Antibody design against a DUF6894 domain

This site on a DUF6894 domain-containing protein from Rhizobiaceae posed a problem of mixed chemistry. Charged and polar side chains lay beside aliphatic ones across strands, loops and helices, so an antibody Fv had to cover nonpolar surface without leaving polar groups buried and unpaired. None of these antibodies was made or assayed; all structures and binding effects are computed predictions.

Target sequence: MPQRYFFHIRKHNHLQLDPEGVELPSHTAALEEAVEAARELLAVKVRNGEVVNGDQFEITDEKGQIIHVLPFRSVLRLKD

Starting design: VH: QVQLQQSGPELEKPGASVKISCKASGYTDTNYYMNWVKQSHGKSLEWIGLINSETGRTSYNQKFRGKATLTVDKSSSTAYMDLLSLTSEDSAVYFCARSDIGETDFAYWGSGTPVTVSS VL: DIELTQSPAIMSASPGEKVTMTCSASSSVSYIHWYQQKSGTSPKRWIYDTSNLDSGVPGRFSGSGSGNSYSLTISSVEAEDDATYYCQQTLEIPYTFGSGTKVEIK

Predicted structure:
Amino acid sequence: MPQRYFFHIRKHNHLQLDPEGVELPSHTAALEEAVEAARELLAVKVRNGEVVNGDQFEITDEKGQIIHVLPFRSVLRLKD
Amino acid sequence: QVQLQQSGPELEKPGASVKISCKASGYTDTNYYMNWVKQSHGKSLEWIGLINSETGRTSYNQKFRGKATLTVDKSSSTAYMDLLSLTSEDSAVYFCARSDIGETDFAYWGSGTPVTVSS
Amino acid sequence: DIELTQSPAIMSASPGEKVTMTCSASSSVSYIHWYQQKSGTSPKRWIYDTSNLDSGVPGRFSGSGSGNSYSLTISSVEAEDDATYYCQQTLEIPYTFGSGTKVEIK
Repeated sequence: MPQRYFFHIRKHNHLQLDPEGVELPSHTAALEEAVEAARELLAVKVRNGEVVNGDQFEITDEKGQIIHVLPFRSVLRLKD
Repeated sequence: QVQLQQSGPELEKPGASVKISCKASGYTDTNYYMNWVKQSHGKSLEWIGLINSETGRTSYNQKFRGKATLTVDKSSSTAYMDLLSLTSEDSAVYFCARSDIGETDFAYWGSGTPVTVSS
Repeated sequence: DIELTQSPAIMSASPGEKVTMTCSASSSVSYIHWYQQKSGTSPKRWIYDTSNLDSGVPGRFSGSGSGNSYSLTISSVEAEDDATYYCQQTLEIPYTFGSGTKVEIK
């Protein structure tokens, strides 16, 4: 039931590979972990005055199958 | 402007296979997802799967595992979908649709490829 | 799989009327997308990320909602709005679409 998930980061023209992965109990757990990680990464970008743009996680299983595509922007809660 | 040109209509017998092409033209990044969608009877839309155009990594709707196979040819900017072991239930219009990196909506759609499987 | 239920399936409206259609998700989603499809053509992206109008979409269209419940509103329908509108979720694979709301202009 637990399996290893890889949290690759897609930036503009580059895929930043996650070489180690994380062992998690389910696809749902992997999504929850990715949301938290994306929030942390966005916080660093905001603190450094960097552009928050089209970065995303491409989460795969051990076989390389894509199980989630999570844009970093999608974890923000913004109000007019 | 990105345009997606799909191959023409197919008429096939049960048990046959078809290969549908989707060629991207215009200004495009080299890295995007190509999605495939089935539309039955001009109504219901079903997502078949996606392929990362750079790495060839795929994700399939479980309903279409064993039915559909997605590939890309980076040198020709063409994505392909193979449909295997056709039955009358596979008769539909099939669309390719591109989602850009950082987005998940389908910004660009192909013209559609009608597939008719005679019963 | 996340099921999207659109309501109504079909509606008729006269030019100038306000129309609202809904998209209900079987579990909470963060956002949804809307596509317009006219008979015999490909779908077009219409509204993305719940409320952002695609380029060229008339300002009479709006999208709203959160969690399980989303809507598309046309403040004053026009003849060119005669089409089927589909909602889509892309939070989880497999991506899923609603069954569509067909808007017929009298």

Numbering runs sequentially along each chain. Antibody residues are marked heavy-chain or light-chain, and all others belong to the target.

In the starting model, heavy-chain Tyr33 hydrogen-bonded to Gln56 and Glu58 on the target's strands, and heavy-chain Arg57 formed a salt bridge with Glu58. Heavy-chain Thr58 and Ser59 bonded to the backbone of Ile66, while light-chain Asp49 paired with Arg73 on a helix. This was the initial working design, the standard against which a candidate was compared.

The first candidate, heavy-chain I101D with light-chain S30H/Y95L, ranked about level with it. In CDR-H3, the aspartate turned a nonpolar contact with Arg10 into a salt bridge and hydrogen-bonded to His12, but heavy-chain Tyr33 and Gly102 lost their bonds to Gln56. The light-chain changes made little contact. Gains and losses may have cancelled, and the working design stood.

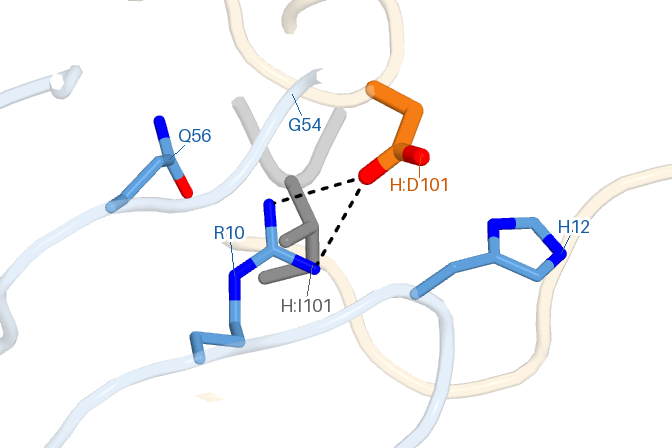
Heavy-chain I101D near Arg10, His12 and Gln56, with the old side chain gray, the new one orange and target residues blue. Dashes in these pictures mark polar contacts in a single prediction; the text follows the consensus of the predictions, so the two can differ.

Heavy-chain L50Y/R57S/S59L ranked far worse and could not be placed reliably on the target. These CDR-H2 changes removed both the charge facing Glu58 and the hydroxyl facing the Ile66 backbone, while adding bulk nearby. Any of them could have been responsible.

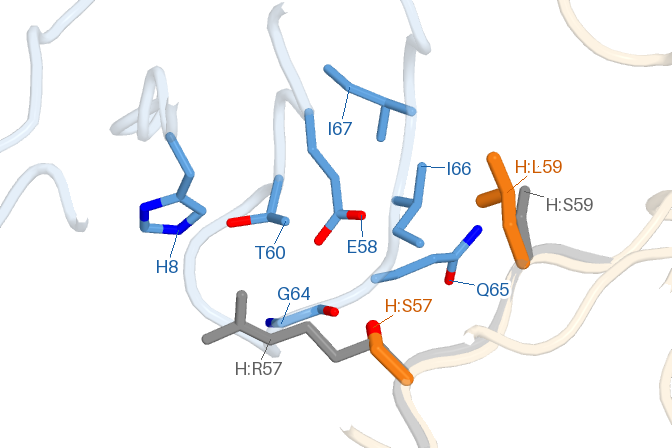
Heavy-chain R57S/S59L near Glu58 and Ile66, overlaid on the earlier pose.

Heavy-chain Y33N/L50Q/T58N was far inferior by the score, with an uncertain binding mode. Asparagine in CDR-H1 probably could not match the tyrosine's reach to Gln56 and Glu58 or its cover of Val69, although the two changes beside Ile66 may also have contributed.

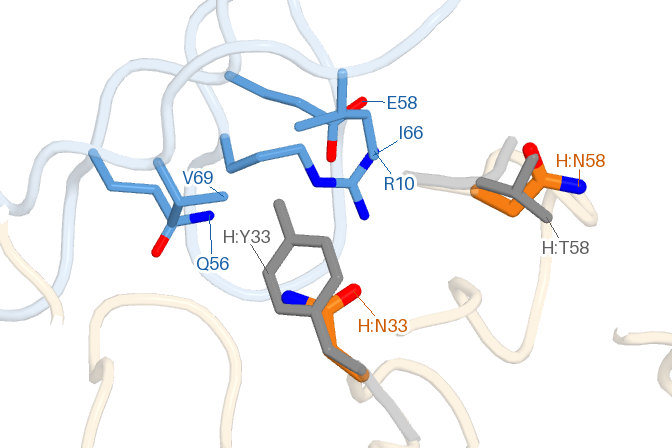
Heavy-chain Y33N/T58N near Gln56, Glu58 and Ile66, overlaid on the earlier pose.

Combining heavy-chain Y33R/R57Y with light-chain D49Y also ranked far worse. No dependable complex emerged. The candidate gave up the tyrosine's contacts and the side chains that formed salt bridges to Glu58 and Arg73, and a relocated arginine evidently did not compensate.

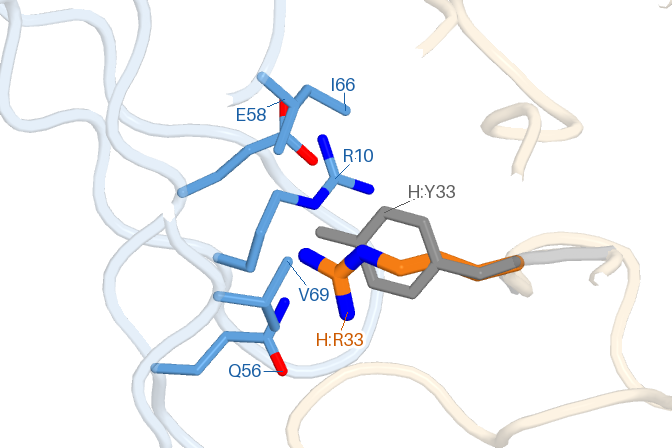
Heavy-chain Y33R near Arg10, Gln56 and Glu58, overlaid on the earlier pose.

Heavy-chain E54D/T58M with light-chain L91Y ranked better and became the working design. The CDR-H2 glutamate had only grazed Arg10, whereas the shorter aspartate formed a salt bridge. Methionine kept the backbone bond to Ile66, which needs no particular side chain, and the CDR-L3 tyrosine reached Leu31 on a helix. Together these apparently outweighed a lost bond from heavy-chain Asn52 to Glu58 and looser contact at light-chain Ile93.

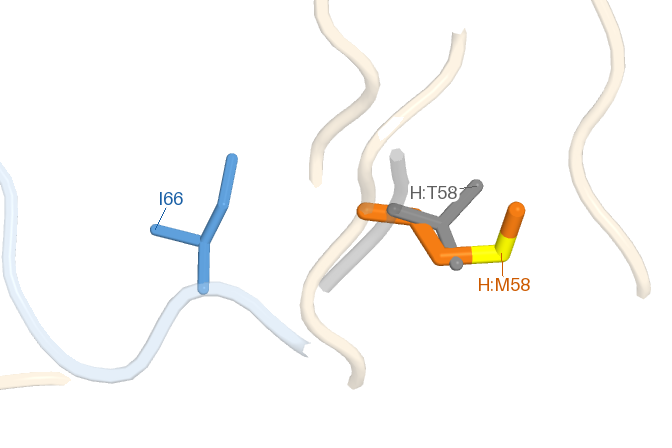
Heavy-chain T58M beside Ile66.

Heavy-chain M58L/S59R with light-chain E92N was far inferior by the score and left the pose unresolved. The light-chain glutamate had been peripheral. The likelier cost was exchanging the small serine on the Ile66 backbone for a long, charged arginine, though that change was not isolated.

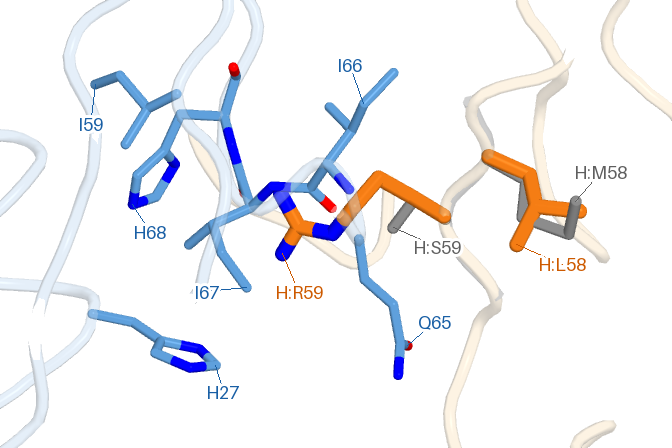
Heavy-chain M58L/S59R near Gln65, Ile66 and Ile67, overlaid on the earlier pose.

Light-chain I93F left the ranking essentially unchanged and was not kept. In CDR-L3, phenylalanine rested against Ile66, Ile67 and His68, which isoleucine had only brushed. There was room for a ring, but the added contact brought no predicted benefit.

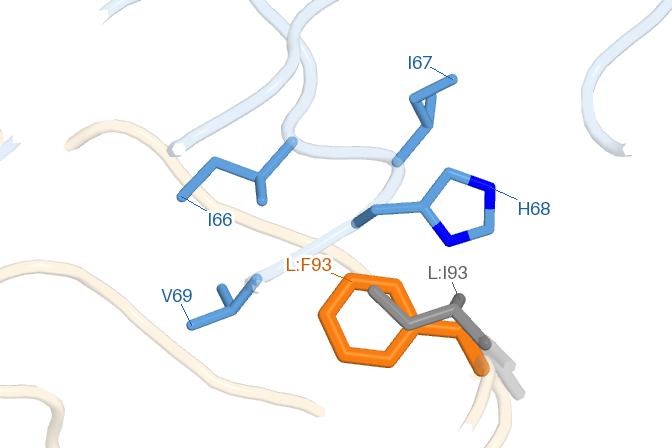
Light-chain I93F against Ile66, Ile67 and His68.

On its own, heavy-chain S59I ranked far worse, with no trustworthy placement. Serine had both touched Ile66 and hydrogen-bonded to its backbone. Isoleucine has no hydroxyl and is bulkier, so the position probably needed a small polar group despite its nonpolar neighbour.

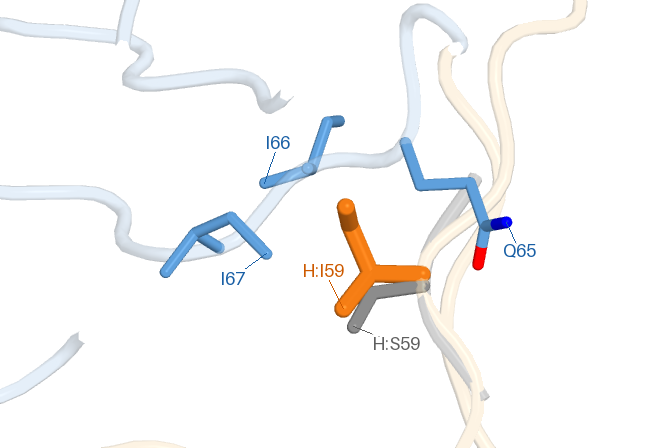
Heavy-chain S59I near Gln65, Ile66 and Ile67, overlaid on the earlier pose.

Light-chain I93A was far inferior by the score, and the model no longer settled on a complex. The isoleucine's light contacts with Ile66, Ile67 and His68 did not explain so large an effect. Since phenylalanine was tolerated, some minimum of nonpolar bulk may have been needed.

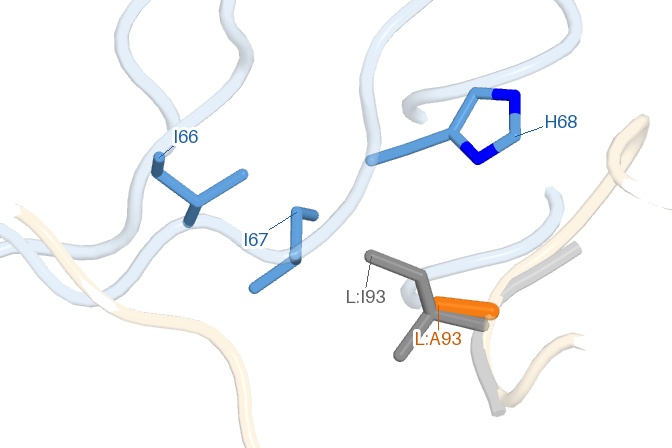
Light-chain I93A near Ile66, Ile67 and His68.

Light-chain S30L was superior by the score and was carried forward. The CDR-L1 serine had made no lasting contact, while leucine reached Val75, and light-chain Tyr91 now also met Val35. This single change probably helped by extending nonpolar cover over the target's helices.

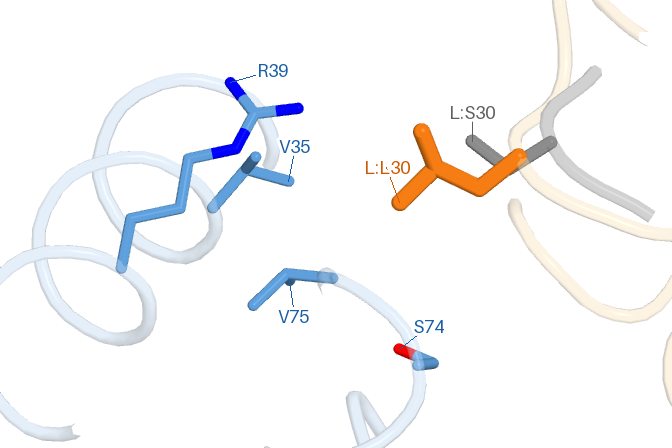
Light-chain S30L near Val35, Ser74 and Val75.

Heavy-chain T55Y/T104N with light-chain I93L ranked worse. The CDR-H2 tyrosine lay against Arg10 and Leu15 but gave up the threonine's hydrogen bond to Arg10. The CDR-H3 asparagine kept Pro71 and lost Val69, and heavy-chain Asn31 lost a bond to His12. Leucine added contact with Ile66, apparently too little to offset those losses.

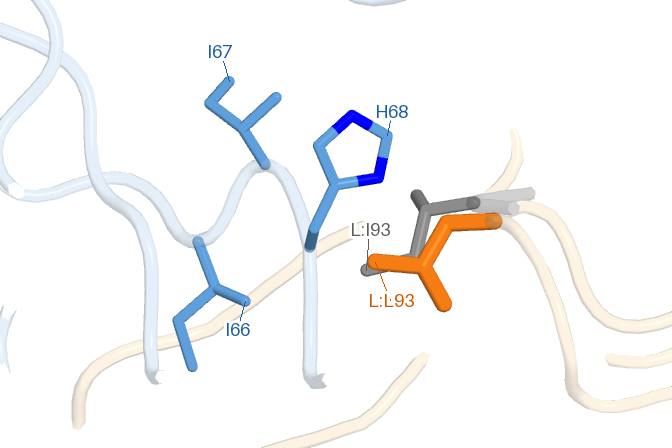
Light-chain I93L near Ile66, Ile67 and His68.

With heavy-chain D54N/T55Y/T104D, the design ranked far worse and its pose became doubtful. The changes neutralized the salt-bridge partner of Arg10, removed the threonine bonded to it, and put a charge where Val69 and Pro71 had been covered. Each was a plausible liability.

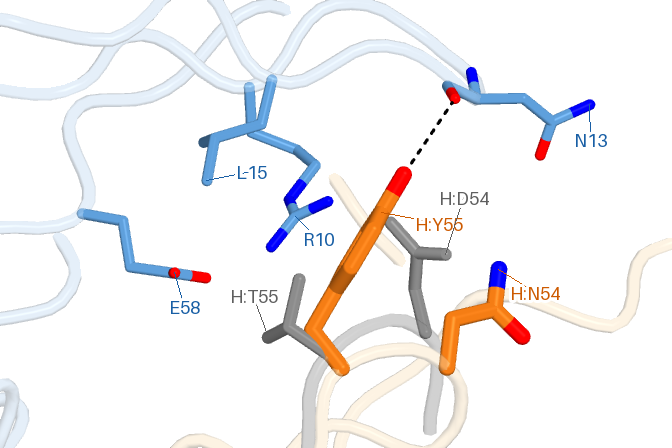
Heavy-chain D54N/T55Y near Arg10, Asn13 and Leu15.

Heavy-chain Y33D/G102L with light-chain L30M was far inferior by the score, yielding no credible docking. Aspartate would have faced the like charge of Glu58, and leucine may have crowded a CDR-H3 turn whose backbone bonded to Gln56 and Arg73. The methionine's effect at Val75 could not be separated.

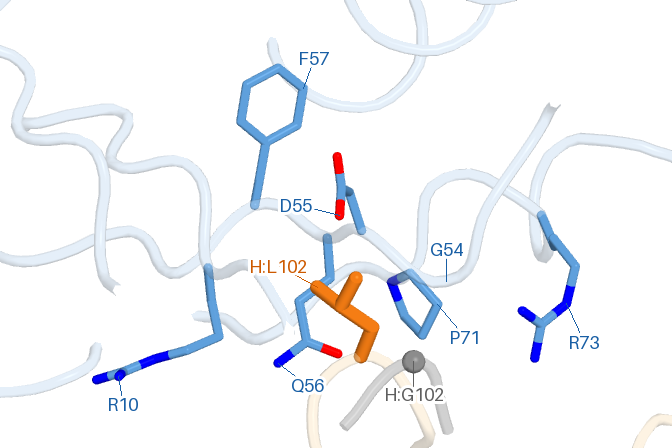
Heavy-chain G102L near Gln56, Pro71 and Arg73, overlaid on the earlier pose.

Heavy-chain D54T alone ranked worse. The salt bridge to Arg10 disappeared, along with bonds to that arginine from heavy-chain Asn52 and Thr55. New polar contacts with Glu58, Gln65 and Arg73 did not make up for them, suggesting that the aspartate organized the network around Arg10.

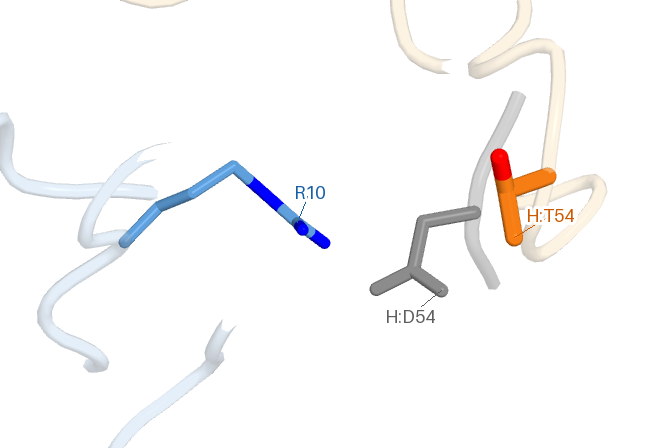
Heavy-chain D54T beside Arg10.

Heavy-chain S59H with light-chain Y91R/Y95F ranked far worse, and its placement was unreliable. It replaced the serine at Ile66 with a larger ring and introduced a charge where tyrosine had covered Leu31 and Val35. Either could explain the result, while light-chain Tyr95 had only skimmed Val69.

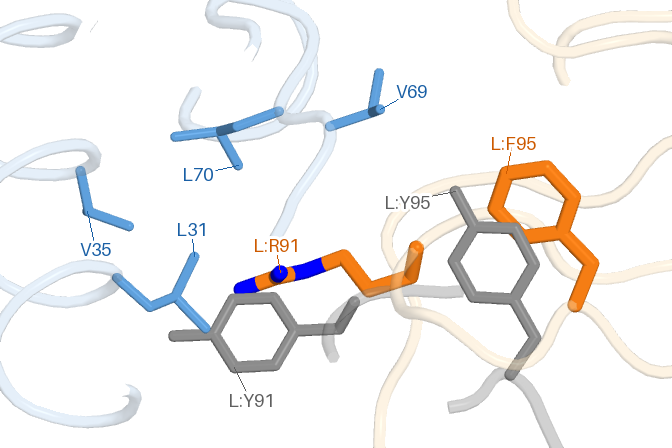
Light-chain Y91R/Y95F near Leu31, Val35 and Val69.

Heavy-chain N31P/N52A with light-chain E92N proved superior by the score and became the working design. Proline and alanine gave up hydrogen bonds to the His12 backbone and Arg10, and heavy-chain Thr55 lost its Arg10 bond too. Heavy-chain Ile101 gained contact with Gln56, and light-chain Ile93 with Ile66. The contacts did not clearly explain the gain. Proline may have stiffened CDR-H1, or neutral asparagine may have suited Leu31 better than glutamate.

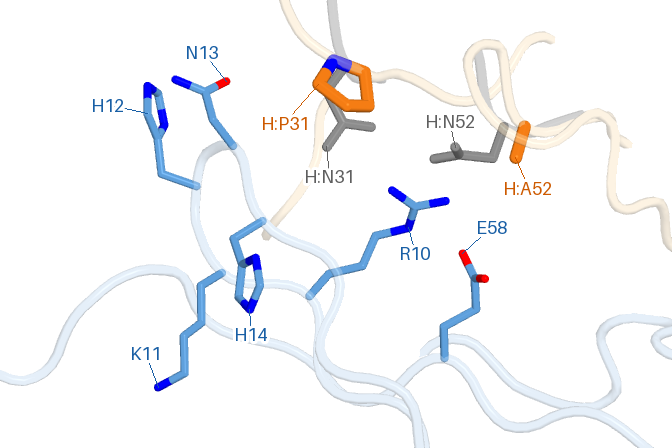
Heavy-chain N31P/N52A near Arg10, His12 and Asn13.

Heavy-chain Y33L with light-chain L30Q/Y31Q ranked worse. Leucine still covered Val69 but could not replace the tyrosine's hydrogen bonds to Arg10, Gln56 and Glu58. In CDR-L1, one glutamine traded Val75 contact for a bond to Ser74, and the other scarcely reached Ser74. The cost may have been shared between the chains.

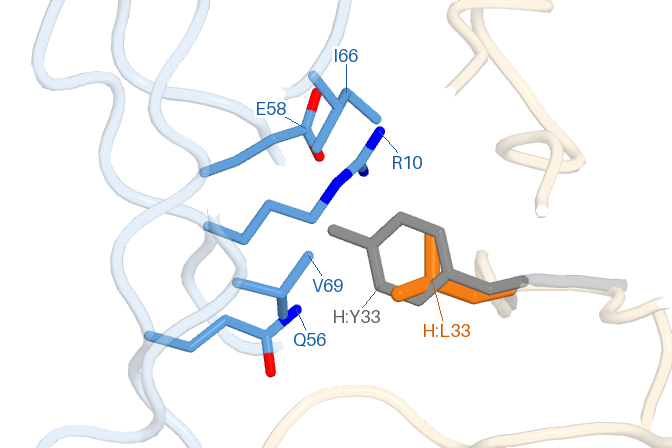
Heavy-chain Y33L near Arg10, Gln56, Glu58 and Val69.

Heavy-chain D54F was far inferior by the score. Phenylalanine lost the Arg10 salt bridge and found no stable contact of its own, and heavy-chain Ile101 slipped from Gln56. As with threonine, the missing charge was the likely cause, perhaps aggravated by bulk.

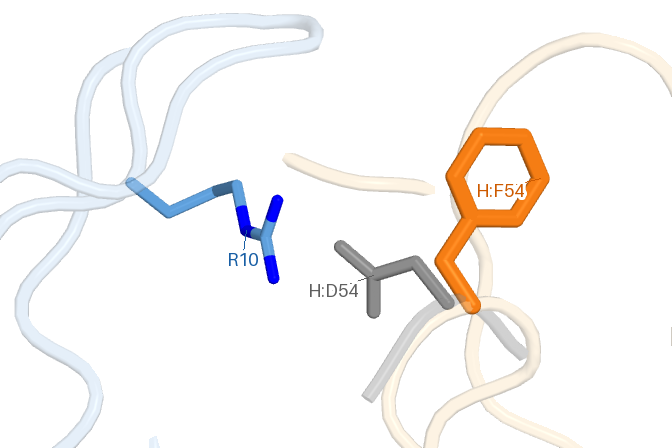
Heavy-chain D54F beside Arg10.

The best design overall carried heavy-chain N31P/N52A/E54D/T58M and light-chain S30L/L91Y/E92N. It ranked far better than the start, with a confidently predicted interface.

Final design: VH: QVQLQQSGPELEKPGASVKISCKASGYTDTPYYMNWVKQSHGKSLEWIGLIASDTGRMSYNQKFRGKATLTVDKSSSTAYMDLLSLTSEDSAVYFCARSDIGETDFAYWGSGTPVTVSS VL: DIELTQSPAIMSASPGEKVTMTCSASSSVLYIHWYQQKSGTSPKRWIYDTSNLDSGVPGRFSGSGSGNSYSLTISSVEAEDDATYYCQQTYNIPYTFGSGTKVEIK

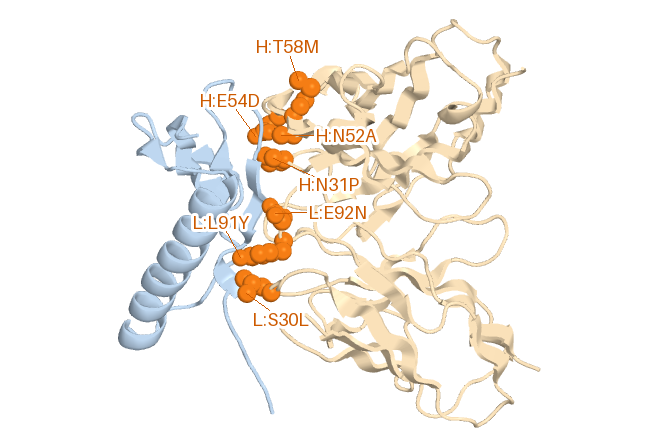
The final complex, with the target pale blue, the antibody pale orange and side chains that differ from the start as orange spheres.

The predictions favored precise polar partners along the strands and the Ile66 loop. Single changes supported aspartate at heavy-chain 54 for Arg10 and serine at heavy-chain 59 for the Ile66 backbone. Heavy-chain Tyr33, spanning Arg10, Gln56, Glu58 and Val69, also appeared important, as did the salt bridges from heavy-chain Arg57 to Glu58 and light-chain Asp49 to Arg73, although these residues were only changed in combination.

Elsewhere the predictions favored nonpolar cover: leucine at light-chain 30 for Val75, isoleucine or phenylalanine at light-chain 93 for Ile66 and Ile67 and, less certainly, tyrosine at light-chain 91 for Leu31 and Val35. They argued against neutral replacements for heavy-chain Asp54, enlarging heavy-chain Ser59 and trimming light-chain Ile93 to alanine. More tentatively, they disfavored bulk at heavy-chain Gly102 and charges against the aliphatic patches.